Minibinder design against MA_4098

The binding site on UPF0292 protein MA_4098, from Methanosarcina acetivorans, is a mostly helical surface where leucine and isoleucine lie among lysines, arginines and glutamines. A binder has to cover the hydrophobic side chains without depriving their charged and polar neighbours of water or bonding partners.

Target sequence: MTDIEIYRKRLERIEELLLELSEYSKKGAVIIVEGKRDILSMKRLGIDGNFELATRHSLFNFSERIAKLGCEVIILTDWDRRGDILATKLSEYFGNFGIKPELQIRNKLRLITQKEIKDVESLYTYVSKLRSKTGVSFDQEDNI

Starting binder, 71 residues: EDPNVKIFKEFTPEDQFEALFFIVPDLNSETFIKLARIPGIPSKIPEKLIEIMKKDFPKIYEIYLKIKAEQ

In silico complex, binder last:
């Protein structure tokens, strides 16, 4: 009983954060991730957006190019040691360009999930696991 | 500095209390201890969360009481 209630609350909060992320994306925000598998995970969760891969370019030049787009910027790097370093450096560079990136979705996902997963790539599989454990339907991904 | 402490300090008070709600149920006592030791945090924990700790997570509640007493 208590375990199922914990999983259900965690699932509900993750889905709220994913909905918030989807709303940013619909408004034209850029979502910065580390790899193509992260993009696949997000799309399978119903988030179809403007993804950019941080690992493709020097971070300074990458940040400058993204800053010139004039869009809101969401940092969604992994919450392992490398991803934390990337998030810190990206936030610093965007600050130098006068941009405050959205970090809180990533940081909240980190705190909710860090016992189980460390990366964006694993989010779809983890959410699917939570849905199975709590009896939420697999056939209806309609809120995204 | 622990990454969880660093990011938690930058949350709004509402987001801090929400984050504690998710850490307590997953029984991640190491993370809870680090966050609860931030000055001023033990006195600001909502009574609803304290009741949940006492009822459903007694080991976390005992840790909370020790940290609060050290304040």
């Amino acid at each position: 009983m208590t375990d199922i209630e914990i999983y259900r609350k965690r699932l509900e909060r993750i889905e709220e954060l994913l909905l918030e992320l989807s709303e940013y994306s619909k408004k034209g925000a850029v979502i910065i991730v580390e790899g193509k598998r992260d993009i696949l995970s997000m799309k399978r969760l119903g988030i179809d957006g403007n993804f950019e891969l941080a690992t493709r370019h020097s971070l300074f030049n990458f940040s400058e190019r993204i800053a010139k787009l004039g869009c809101e910027v969401i940092i969604l790097t992994d919450w392992d040691r490398r991803g934390d370093i990337l998030a810190t450096k990206l936030s610093e560079y965007f600050g130098n360009f006068g941009i405050k990136p959205e970090l809180q979705i990533r940081n909240k996902l980190r705190l909710i999930t860090q016992k189980e997963i460390k990366d964006v790539e694993s989010l779809y599989t983890y959410v699917s696991k939570l849905r199975s454990k709590t009896g939420v339907s697999f056939d209806q991904e309609d809120n995204i | 500095e622990d990454p969880n402490v660093k990011i938690f300090k930058e949350f709004t008070p509402e987001d801090q209390f929400e984050a504690l709600f998710f850490i307590v149920p997953d029984l991640n006592s190491e993370t809870f201890i680090k966050l609860a030791r931030i000055p001023g945090i033990p006195s600001k924990i909502p009574e609803k969360l304290i009741e949940i700790m006492k009822k459903d997570f007694p080991k976390i509640y005992e840790i909370y009481l020790k940290i609060k007493a050290e304040q």

However plausible they appear, the structures and binding effects described here were computed, not measured.

At the start, binder helix 1 and the adjoining F11 lay along target Q104 to Q114, while binder helix 2 reached target I6 to R13, K108 and I112. A script made each candidate by editing the reference, meaning the best binder so far.

1. E10->T and F22->N left predicted binding essentially unchanged, and the reference was kept. In helix 1, T10 formed a hydrogen bond to target Q104, which E10 had only grazed. In helix 2, N22 retained target R13 and I112 but lost K9 and R10, and binder E18 lost its salt bridge to target R13. The gain and losses may have cancelled.

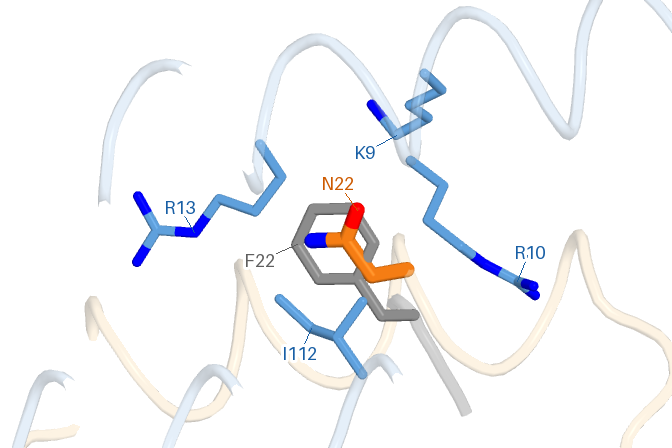
Binder F22->N is shown with the old side chain gray, the new one orange, and target K9, R10, R13 and I112 blue. Here and below, any dashes link polar atoms that lie close in one sampled model; some don't hold up in repeat predictions, and the text doesn't count them.

2. With P3->Y, K6->T, D15->S and I23->V, predicted binding was reduced. The candidate could not be placed reliably, so its contacts were unknown. Of the replaced residues, only D15 in helix 2 had been well engaged, making the loss of its salt bridge to target K108 a possible cause.

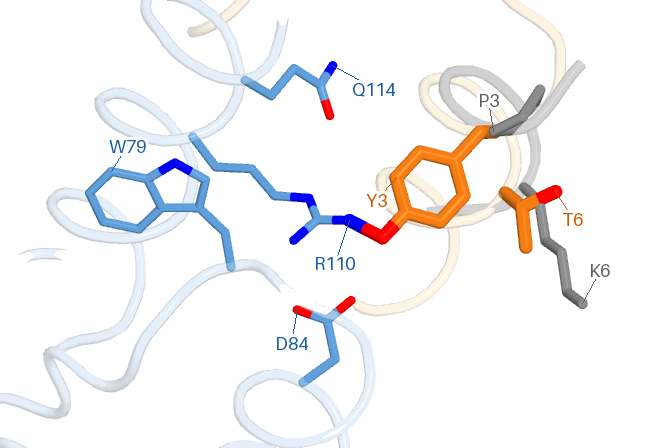
P3->Y and K6->T appear with target W79, D84, R110 and Q114, the old binder overlaid on the new pose.

3. Predicted binding was reduced by P3->E, N4->E, I7->L and N28->D. No dependable pose emerged. In helix 1, N4 had hydrogen-bonded to target R110 and Q114, and I7 had rested against target N107. Altered side-chain length and branching may have disturbed that fit.

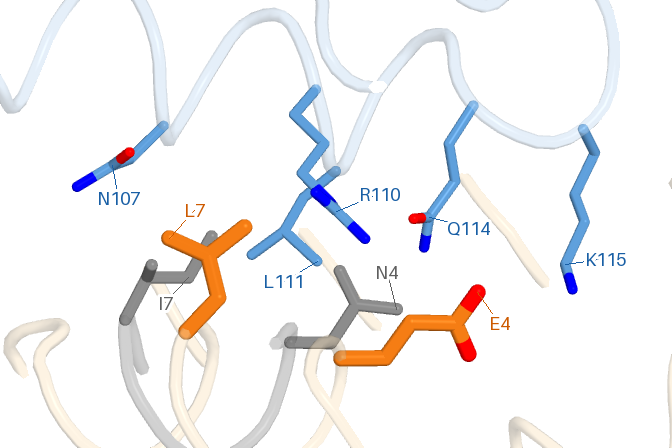
N4->E and I7->L are drawn with target N107, R110, L111, Q114 and K115.

4. The pair N28->D and T31->S reduced predicted binding and left the pose uncertain. Binder N28, in a loop, and T31, in helix 3, had only brushed target Q114, so the contacts did not explain the decline.

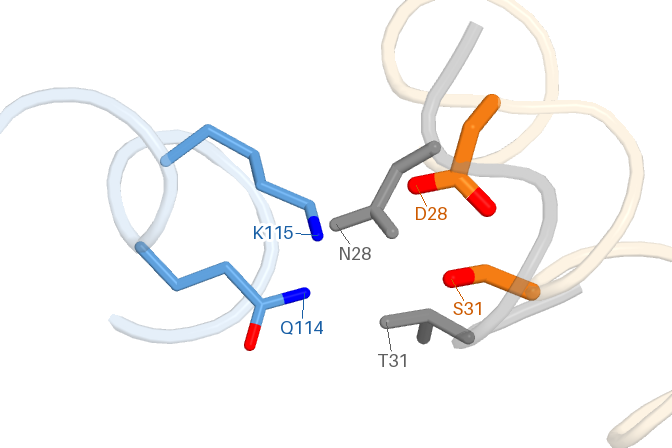
N28->D and T31->S are shown with target Q114 and K115.

5. A candidate carrying K6->N, F11->M, D15->Y and T31->N had reduced predicted binding and no trustworthy placement. The binder's F11 ring had nestled among target Q104, N107, K108 and L111, while D15 had paired with target K108. Removing both the ring and the charge plausibly weakened this patch.

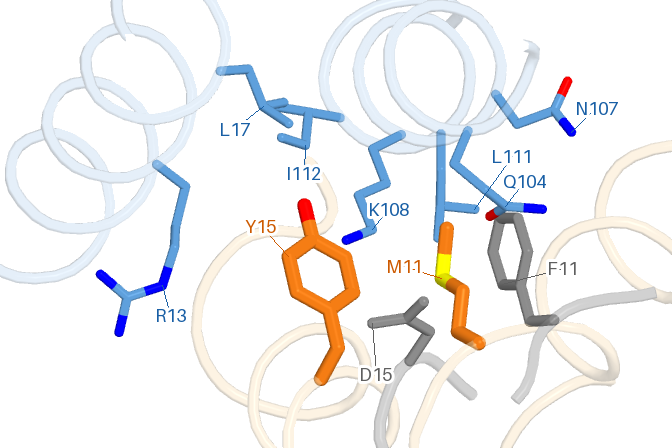
F11->M and D15->Y appear with target R13, L17, Q104, N107, K108, L111 and I112.

6. With N4->D, P25->M and P46->N, predicted binding was greatly improved, and this candidate became the reference. Binder D4 turned the hydrogen bond to target R110 into a salt bridge, retaining target L111 and Q114. In helix 2, the longer M25 kept proline's contact with target I6 and also reached target M1. Binder loop position 46 made no lasting contact either way. Elsewhere, binder P3 settled against target D84, A19 met target L111, and T31 hydrogen-bonded to target Q114. Charge pairing and broader packing may both have helped, but no edit was isolated.

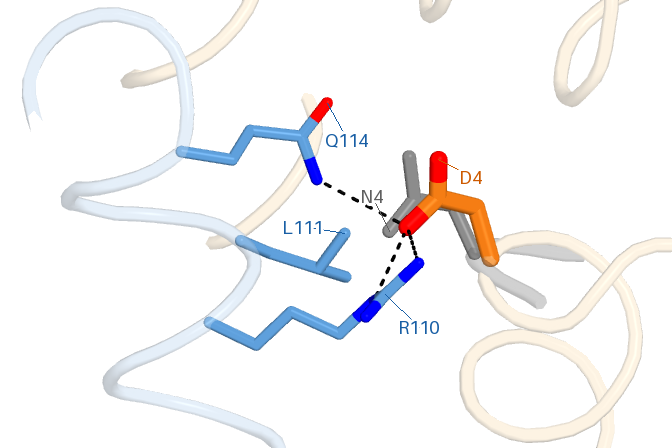
N4->D is drawn with target R110, L111 and Q114.

7. D15->Y and F22->V greatly reduced predicted binding. Binder Y15 still touched target K108 but could not form a salt bridge, and the smaller V22 held target R13 and I112 while losing K9 and R10. Binder P3, E18 and A19 also lost packing, which new contacts from F21 and D26 apparently did not offset.

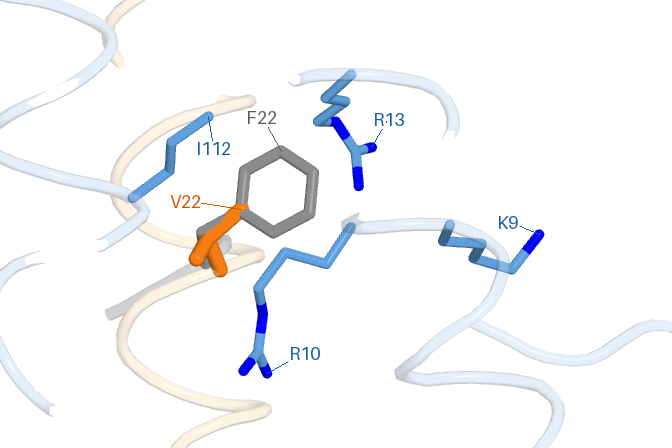
F22->V is shown with target K9, R10, R13 and I112.

8. After D4->Q, K6->N and D26->W, predicted binding was sharply reduced, and the pose was unresolved. Binder D4 had formed a salt bridge with target R110, as had D26, in helix 2, with target R10. Losing these pairings while adding a bulky indole may have suited the basic surface poorly.

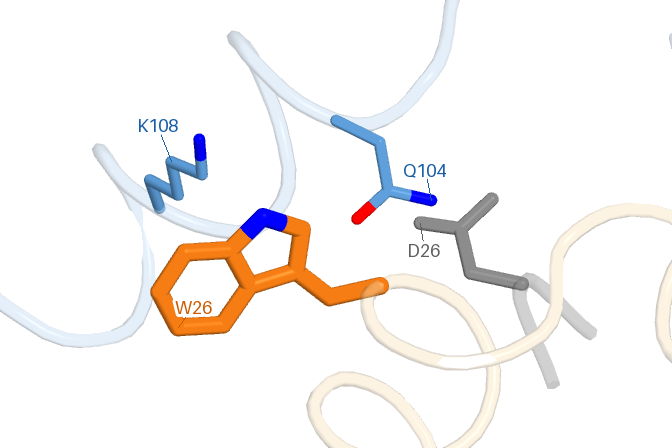
D26->W appears with target Q104 and K108, the old binder overlaid on the new pose.

9. P3->E and E10->T slightly improved predicted binding and were carried into the reference. Binder T10 hydrogen-bonded to target Q104, where E10 had made no stable contact, and binder D15 gained a salt bridge to target R13. E3 added packing against target R110 but sat near the like-charged target D84, which perhaps limited the gain.

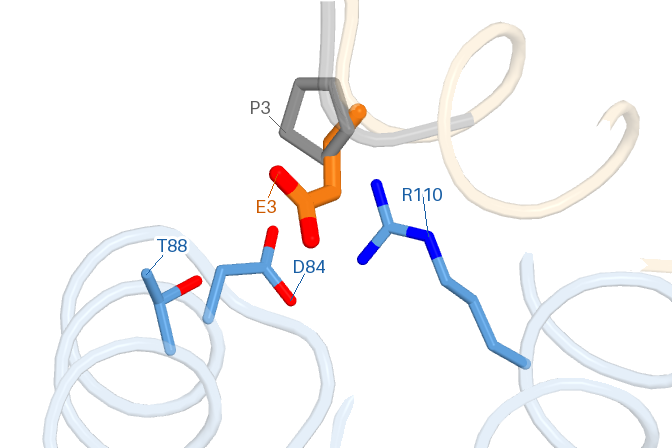
P3->E is drawn with target D84, T88 and R110.

10. With D4->N and T31->S, predicted binding was about unchanged, so the reference stayed. Binder N4 hydrogen-bonded to target R110 in place of the salt bridge, and S31 lost threonine's bond to target Q114. Neither the charge at position 4 nor that helix 3 bond appeared essential.

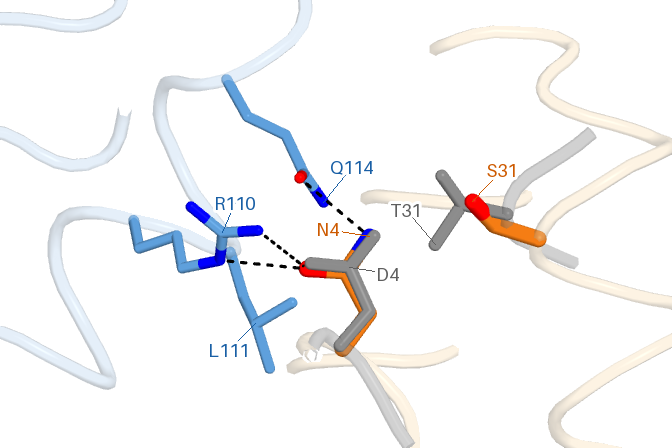
D4->N and T31->S are shown with target R110, L111 and Q114.

11. The set D15->E, L49->F and I60->F left predicted binding effectively unchanged and was not retained. The longer E15 kept the salt bridge to target K108 but not that to R13, suggesting that either acid could serve here. Binder positions 49 and 60, in helices 4 and 5, stayed off the interface.

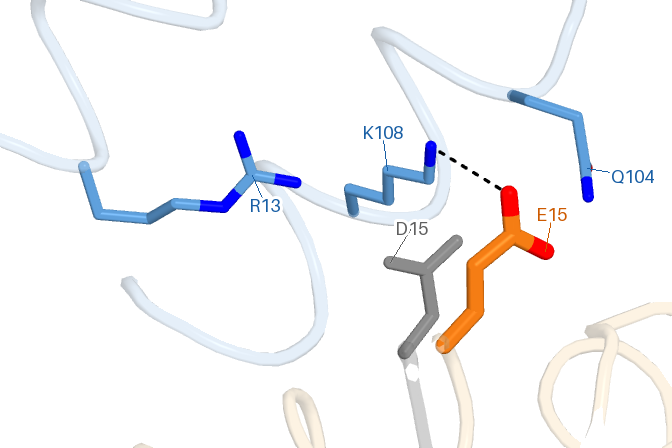
D15->E appears with target R13, Q104 and K108.

12. I7->H, M25->V, D26->Q and N28->R greatly reduced predicted binding, with no reliable pose. Binder I7 had lain against target N107 and L111, M25 against target I6, and N28 against target K115, while D26 had paired with target R10. A more polar residue at position 7 and a more positive charge facing basic side chains were both plausible causes.

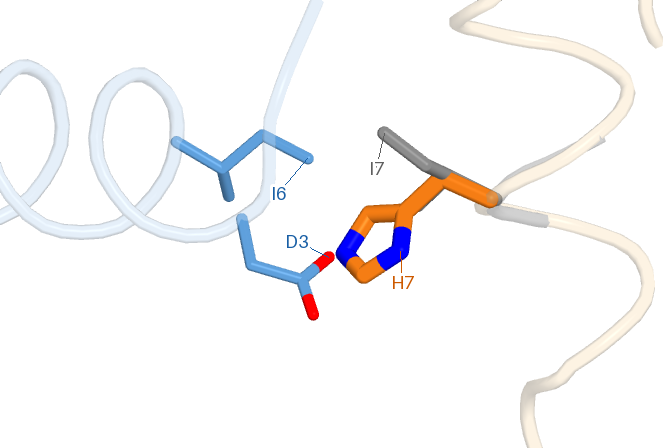
I7->H is drawn with target D3 and I6, the old binder overlaid on the new pose.

13. Combining D4->N, D15->E, M25->S and T31->S slightly improved predicted binding, giving a new reference. Binder S25 traded packing against target I6 for a hydrogen bond to target R10, an arginine that also gained a bond from the binder's F22 backbone and packing from D26. N4 hydrogen-bonded to target R110 and Q114, E15 paired with target K108, and S31 only skimmed target Q114. The edits at 4, 15 and 31 had appeared in neutral candidates, which hinted at a benefit around target R10 without isolating it.

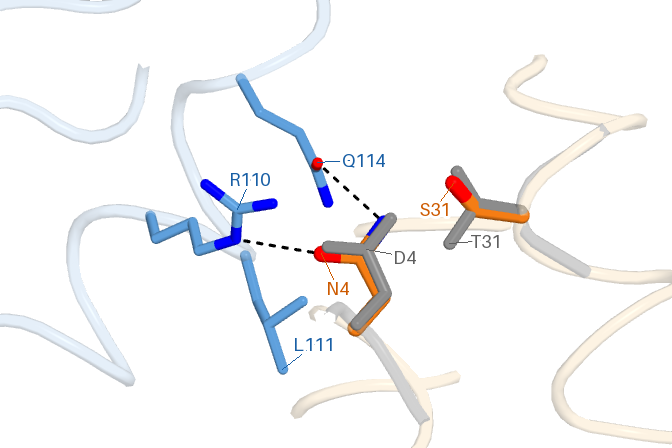
D4->N and T31->S appear with target R110, L111 and Q114.

14. With N4->D, S29->K, L49->F and D56->E, predicted binding was greatly reduced. Binder D4 regained the salt bridge to target R110 but lost the hydrogen bond to target Q114. K29 and F49 did not engage the target, and E56, in helix 4, kept the bond to the backbone of target M1. Binder F11, E15 and F22 lost some contact, so the interface may have shifted. Set beside candidate 6, this suggested that an acid at position 4 was no dependable advantage.

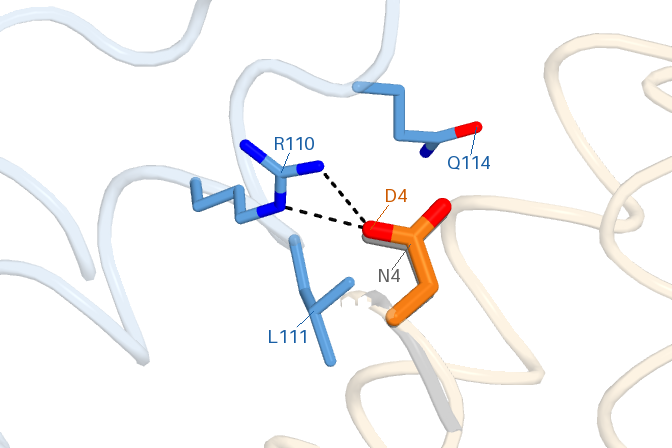
N4->D is shown with target R110, L111 and Q114.

15. The aromatic edits N4->Y, E15->W and F22->W strongly reduced predicted binding. Binder Y4 kept target Q114 but lost R110 and L111. W15 spread onto target L111 and I112 at the expense of the K108 salt bridge, W22 exchanged target R13 for L111, and binder S25 lost its bond to target R10. Added hydrophobic bulk seemingly could not replace the polar pairings.

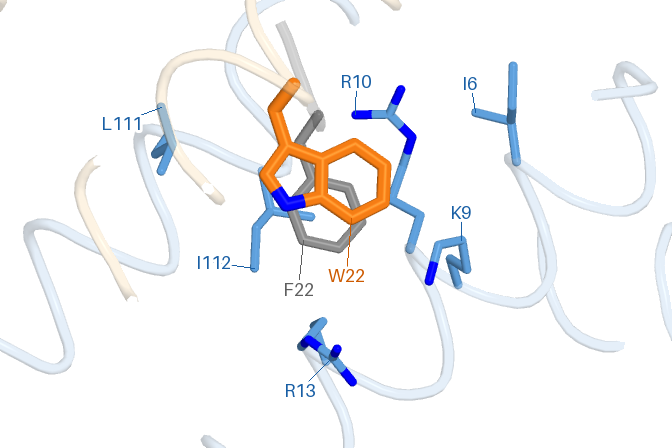
F22->W is drawn with target I6, K9, R10, R13, L111 and I112.

16. After E3->I and S25->A, predicted binding was roughly unchanged, and the reference stood. Binder I3 still touched target R110 without placing a like charge near D84. A25 met target I6 but lacked the hydroxyl that had bonded to target R10. Relief of repulsion may have balanced the lost hydrogen bonding.

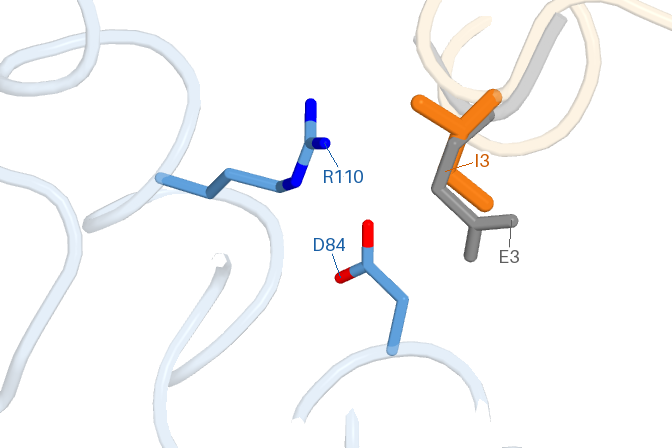
E3->I appears with target D84 and R110.

Candidate 13 was the best overall, with a confidently modelled interface and predicted binding greatly improved over the start. Its net edits were P3->E, E10->T, D15->E, P25->S, T31->S and P46->N.

Final sequence: EDENVKIFKTFTPEEQFEALFFIVSDLNSESFIKLARIPGIPSKINEKLIEIMKKDFPKIYEIYLKIKAEQ

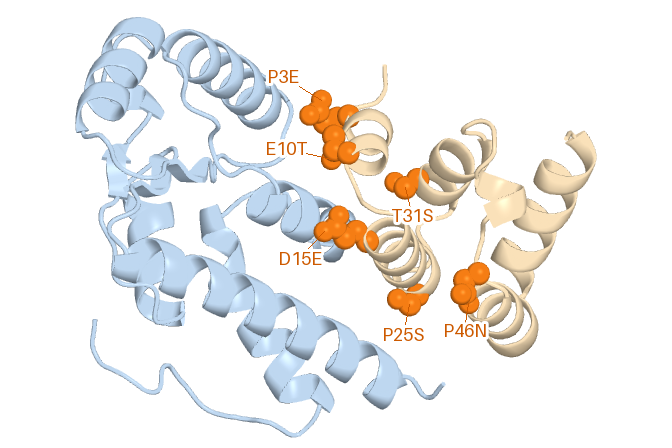
The whole final complex is shown with the target pale blue, the binder pale orange, and side chains that differ from the start as orange spheres.

Because edits always came in groups, preferences at single positions remain inferences. The predictions favored a hydrophobic centre on the binder: I7 and F11 against target N107 and L111, and F22 across target K9, R10, R13 and I112. Around it they favored acids facing the target's bases, with D or E at 15 for target K108, E18 for target R13, and D26 for target R10. Small polar side chains completed the interface: N4 (or, in some backgrounds, D4) for target R110 and Q114, T10 for target Q104, and S25 for target R10, although positions 3 and 25 also tolerated nonpolar residues. The predictions disfavored combinations that removed the acid at 15 or 26, replaced I7 or F11, or enlarged position 4, and no candidate that replaced F22 improved on its reference.